User: How can a small helical binder grip a site that mixes exposed nonpolar side chains with charged groups and a polar loop? The target is a DUF4411 family protein from Hyphomicrobiales.

Target: MAETEGNDSKYVVDASAWISIEGHPGQNLILFCIGKLIEQGRITCPPEAWGEVLKCPWVHAWLDQYRDRIVAAPRSVDYLMTVGEVTHQFPGMASARGRKEKADQYVVGVALFLNRTSNPTRHIVVAGESLAKRPNRKIPRACQHFGVECCGLMEMLTREFPNEKW

Starting binder: QQARSRYFIRFIMRQLRRLIRAIMEESPELKDELREMEEELERYVERLEEELESGEISPEEAYRLAEEAFRRFYERILRMAREERSQ

Modelled complex:
């Protein structure tokens, strides 16, 4: 039996990953598995990204029971300086496409800050599968630059639940 | 286009303002200097928005100038915070 390998990784989940669940044929199994990770304290979504989940009525309704456990961010100058470091290196991450506040720098910044301050726990950014596969896109590119692991939602699920059919 | 650039200008300046306010709470001795920086930032944002609306700058120029301003103000904040923490 693997003793604690799954407990060493935590995930910072971008809105693109949550959005990819809505309407997916396997959404109930996906949410059930994510629920197990949430119960273990292994899922975080920064407040700046949470607003986009409202576009996903089924996923949002399901996630709402966990909101207080997953919607969080550090409350320190050092955290905000770390987010600023991400924006300084990649100012385009803060660019608005449309009228909504962009959260990309906070997703990368949360993971980066926690990796620097929460040894030995590794925090992995989770994006939608198509976004995670595009290394020149904002989130994967910033993650690569800062040495933060970035993966797709299905990659996370396959890693954490290898006996499930994905 | 022009609306997206106005949102971008305000969005990145909001990020800087949030950082400035957090430092003011943590380091009251920097409060006057940071308040002055915040006022300077606000004046700059207003000017960029006015120039964008008047057509003096294009949306692409406004985007670039806002990025440059973020870098400049962030670097000032970084130096200030490092000096305070060294003492």

Reply: It has to cover nonpolar surface while giving buried polar groups partners to replace water. This binder approaches with helices 1 and 3. Every structure and binding outcome here comes from computation, not from experiment.

User: What does F70->T do in binder helix 3?

Reply: Predicted binding is greatly reduced. F70 rests against target T87 and H88, and the variant has no reliable docking position. Threonine is probably too small to replace the ring.

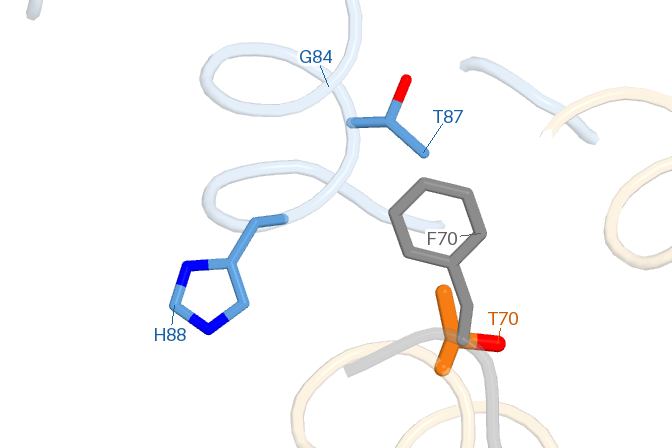
Binder F70->T is shown near target G84, T87 and H88, with the old side chain gray, the new one orange and target residues blue. Each close-up shows one of several predicted models, with close polar atoms joined by dashes; only those that persist from model to model count as bonds in the text.

User: What about Q15->N in helix 1, with R71->V, Y74->I and R85->H in helix 3?

Reply: This is a far poorer predicted binder, with no dependable pose. Originally, binder Q15 hydrogen-bonds to target T87 and Q105, R71 meets target H88 and P91, Y74 lies along the target helix from M81 to H88, and R85 pairs with target D78. No single change can be blamed.

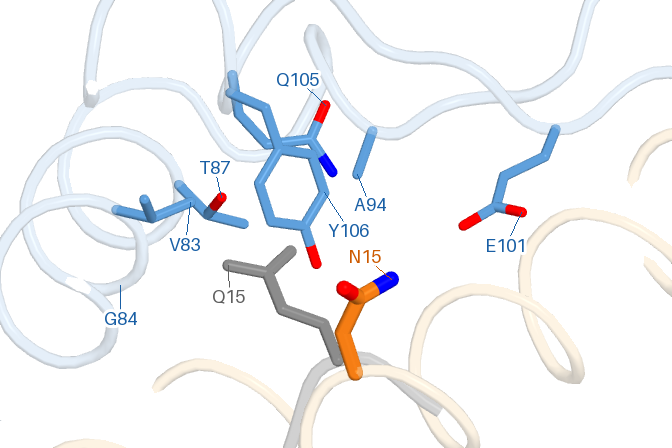
Binder Q15->N is overlaid on the earlier pose, near target V83, T87 and Q105.

User: And R4->F in helix 1?

Reply: The predicted loss is large. The change removes a positive charge close to target R97, yet the model can no longer place the binder with confidence. The contacts do not explain this.

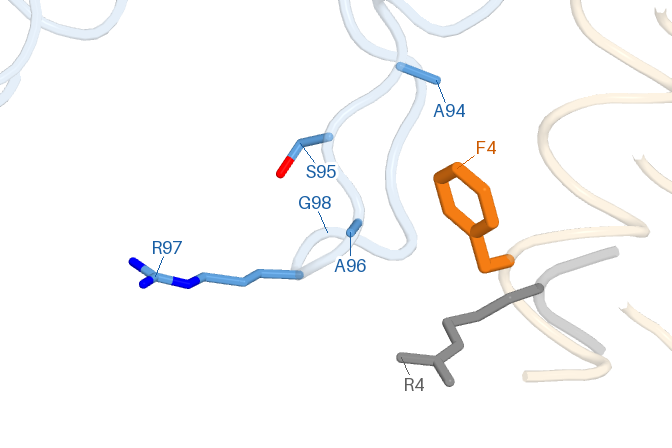
Binder R4->F appears beside target A96, R97 and G98.

User: How does F70->S fare?

Reply: By the model, it is much less likely to bind, and no trustworthy pose emerges. Like threonine, serine presumably cannot cover target T87 and H88 as the ring does.

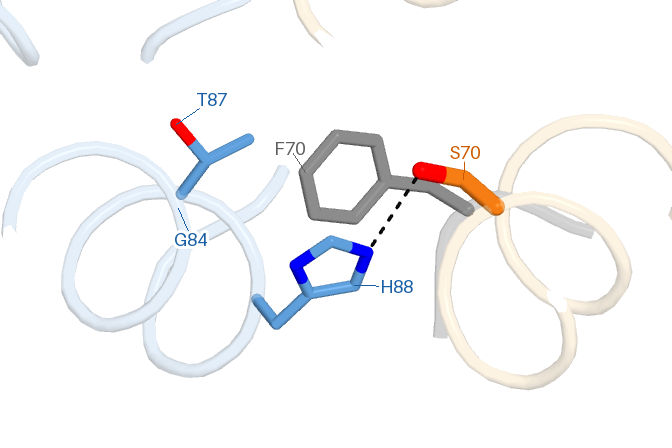
Binder F70->S is shown with target G84, T87 and H88.

User: What about L78->K in helix 3?

Reply: Predicted binding is improved, and this becomes the working design. Both side chains touch target M81, and lysine may offer its carbon stem while leaving its charge in water. Elsewhere, binder Y7 gains target G98, and binder F11 trades target A94 for A96, so the cause is uncertain.

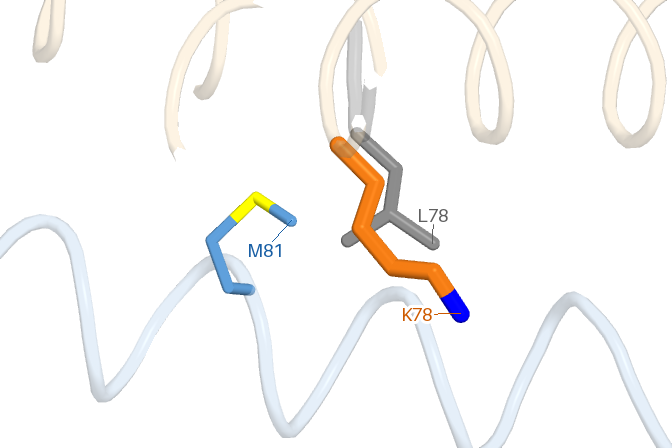
Binder L78->K sits beside target M81.

User: And E67->A, also in helix 3?

Reply: That gives a poorer predicted binder. E67 lies against target P91, whereas A67 meets target M81 in a different pose. A longer side chain may help hold the original arrangement.

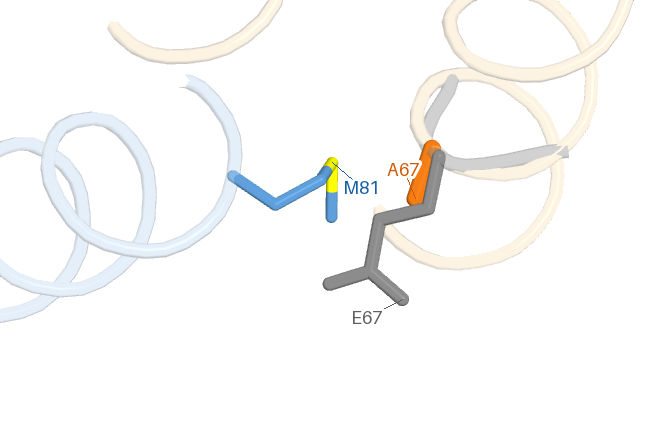
Binder E67->A is shown near target M81, with the old binder overlaid on the new pose.

User: What happens with Q15->V?

Reply: Predicted binding falls sharply. In the working design, Q15 hydrogen-bonds to target T87, Q105 and the V83 backbone. Valine only grazes this region and has no amide to make those bonds, which probably accounts for the loss.

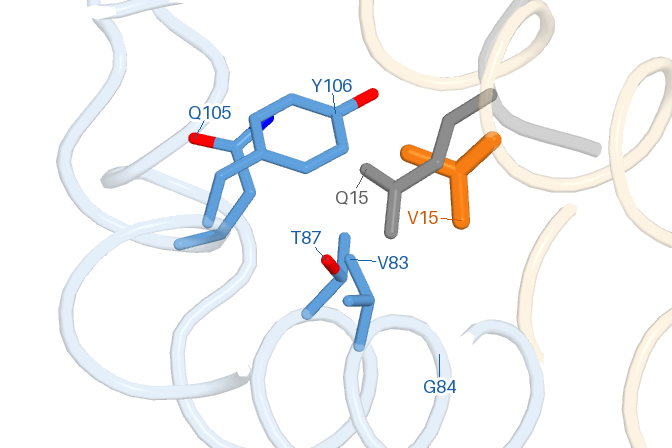
Binder Q15->V appears among target V83, T87, Q105 and Y106.

User: How about A81->L in helix 3?

Reply: It brings a predicted gain and is carried forward alongside K78. Alanine makes no lasting target contact, while leucine reaches target M81, plausibly shielding more of that nonpolar side chain. Binder F11 also regains target A94, and binder Y7 loses target G98.

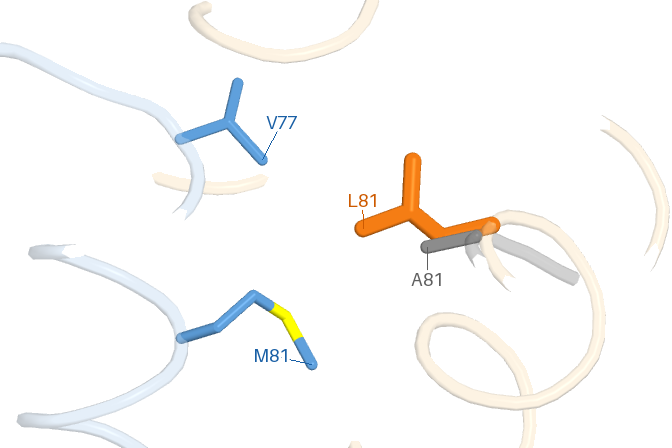
Binder A81->L is shown near target V77 and M81.

User: What does R4->E do?

Reply: Predicted binding is essentially unchanged, so R4 stays. Arginine has no persistent contact in this working design. Glutamate touches target R97 and G98 but forms no salt bridge, and binder I12 loses target T87.

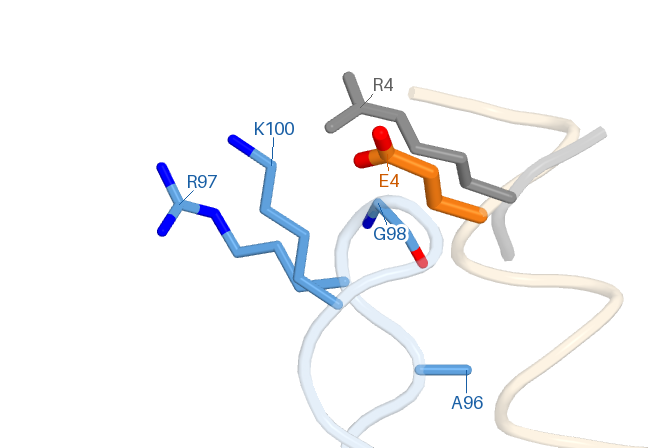
Binder R4->E lies near target A96, R97 and G98.

User: And E67->M?

Reply: The variant is about as likely to bind, by the model, and is not kept. Methionine rests on target P91 just as glutamate does. Taken with the alanine result, this suggests that reach matters more than charge here.

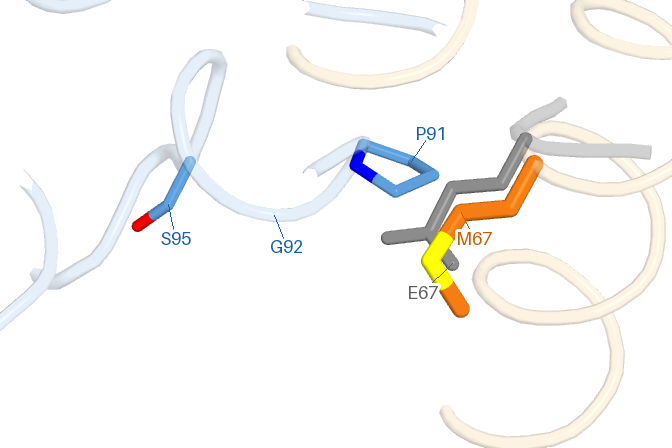
Binder E67->M appears with target P91, G92 and S95.

User: What about F70->M?

Reply: There is a large predicted loss, with no convincing pose. Methionine is nonpolar and fairly big, so greasiness alone seems insufficient. The surface at target T87 and H88 may need a flat, rigid ring.

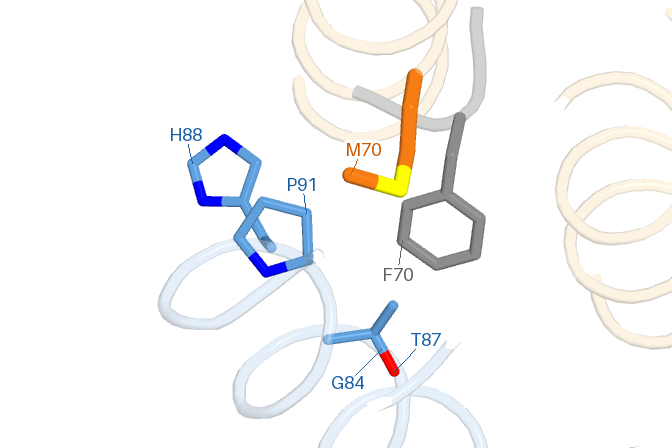
Binder F70->M is shown beside target T87, H88 and P91.

User: What does reversing a charge with R18->E do in helix 1?

Reply: Predicted binding holds level, and R18 remains. Its salt bridge to target E48 gives way to a like-charge encounter, but glutamate pairs with target R75, which may compensate. Contact with target L80 persists, and binder F70 picks up target G84.

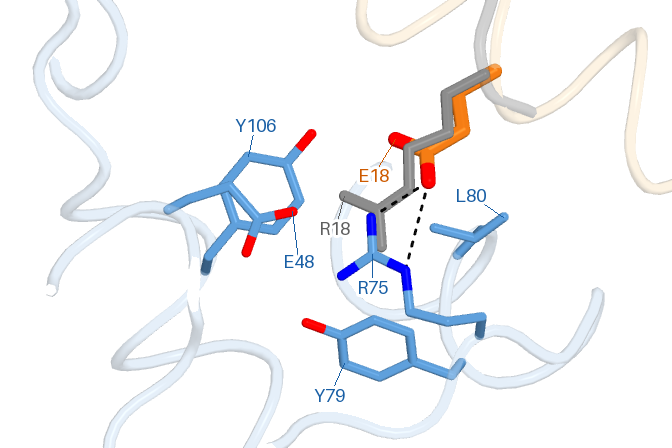
Binder R18->E sits among target E48, R75 and L80.

User: And Y7->N in helix 1?

Reply: It is neither a better nor a poorer predicted binder, and is not adopted. Tyrosine has no stable contact at this stage, and asparagine merely brushes target A96 and G98. Binder I77 gains target M81, while binder F11 and I12 lose target A94 and T87, respectively.

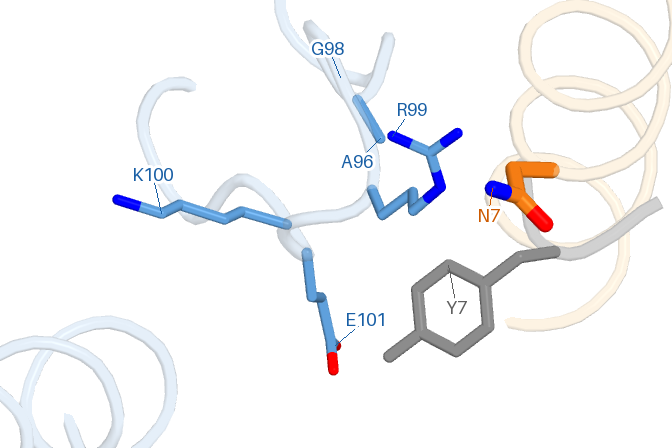
Binder Y7->N appears near target A96, G98 and E101.

User: What about Y7->I, F11->N and I12->L in helix 1, with Y74->F in helix 3?

Reply: Together they make a better predicted binder, and all four enter the working design. Binder I7 nestles against target A96, R99 and E101. Where F11 simply leans on target A94 and K102, N11 hydrogen-bonds to their backbones and to target Q105. A small amide plausibly suits these exposed polar groups.

Binder L12 keeps target A94 but not T87. F74 gives up tyrosine's hydrogen bonds to the target backbone while still covering target M81, G84, E85 and H88. Binder R4 also gains target A96, and binder Q15 bonds to the target V83 backbone. The credit belongs to the combination, since no change is isolated.

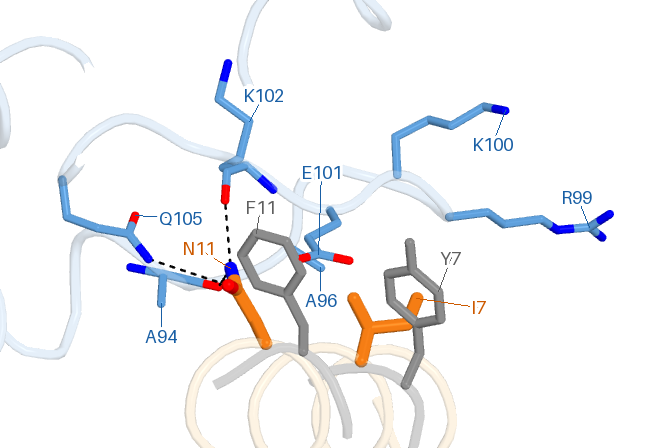
Binder F11->N and Y7->I are shown with target A94, A96, R99, E101, K102 and Q105.

User: How do F8->Y and R18->K in helix 1 fare with F70->W and R71->F in helix 3?

Reply: Predicted binding is about the same, so none is kept. Binder Y8 adds a hydrogen bond to the target P91 backbone, K18 keeps the salt bridge to target E48, and W70 covers target G84 as well as T87 and H88. Binder F71 loses arginine's hold on target P91 and its bond to the H88 backbone, and binder E75 also loses its bond to H88. These effects may cancel.

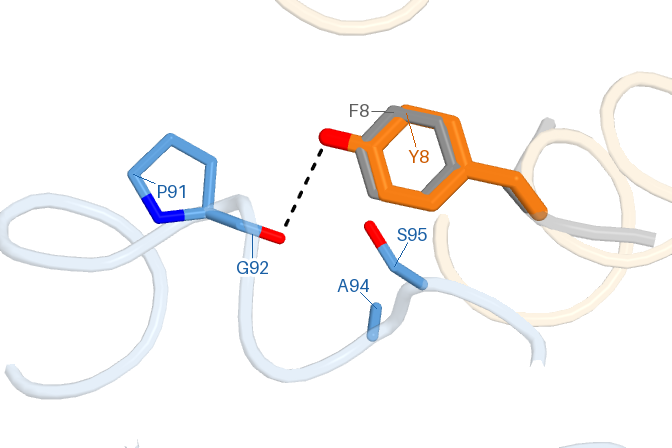
Binder F8->Y lies beside target P91, A94 and S95.

User: What does F74->V do?

Reply: The variant is far less likely to bind, by the model. The ring spans target M81, G84, E85 and H88, while valine scarcely reaches M81. Glycine has no side chain, so G84 probably leaves a hollow that takes a large residue to fill. Binder I7 and N11 also lose some contact with the target loop.

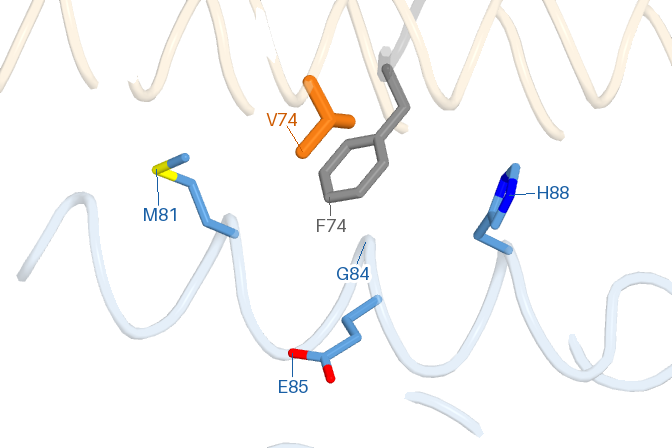
Binder F74->V is shown against target M81, G84, E85 and H88.

User: And R18->K alone?

Reply: There is no clear predicted gain or loss, and R18 is retained. Lysine preserves the salt bridge with target E48 and drops the contact with target L80, apparently at little cost.

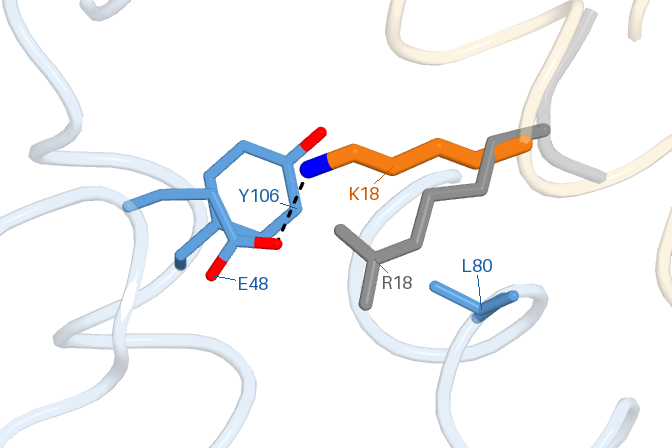
Binder R18->K appears near target E48, L80 and Y106.

User: Which design comes out best overall?

Reply: The working design carrying Y7->I, F11->N, I12->L, Y74->F, L78->K and A81->L. It is a far better predicted binder than the start, with a confidently modelled interface.

Final binder: QQARSRIFIRNLMRQLRRLIRAIMEESPELKDELREMEEELERYVERLEEELESGEISPEEAYRLAEEAFRRFFERIKRMLREERSQ

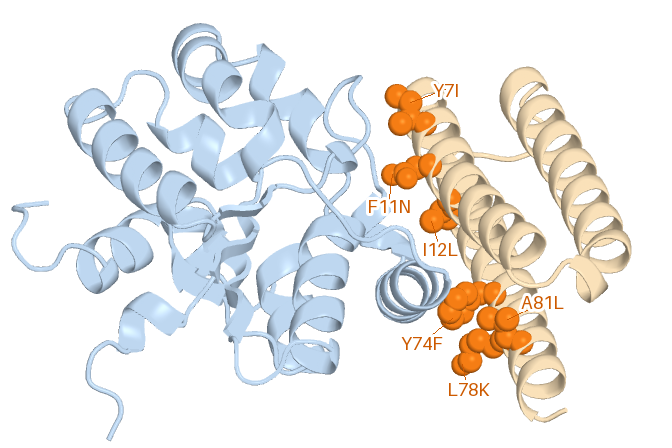
The whole final complex shows the target in pale blue and the binder in pale orange, with side chains that differ from the start as orange spheres.

User: What does this target want from a binder?

Reply: On binder helix 3, the predictions favor aromatic rings at 70 and 74, lying along the target helix from M81 to H88. They also favor lysine at 78 and leucine at 81 around target M81, and a side chain at 67 long enough to reach target P91.

On binder helix 1, they favor glutamine at 15 for hydrogen bonds to target V83, T87 and Q105. Binder I7, N11 and L12, supported only as a set with F74, offer an amide flanked by nonpolar side chains to the target stretch from A94 to Q105. Binder position 18 tolerates either charge.

The predictions argue against small polar residues or methionine at binder position 70, valine at 15 or 74, alanine at 67 and phenylalanine at 4.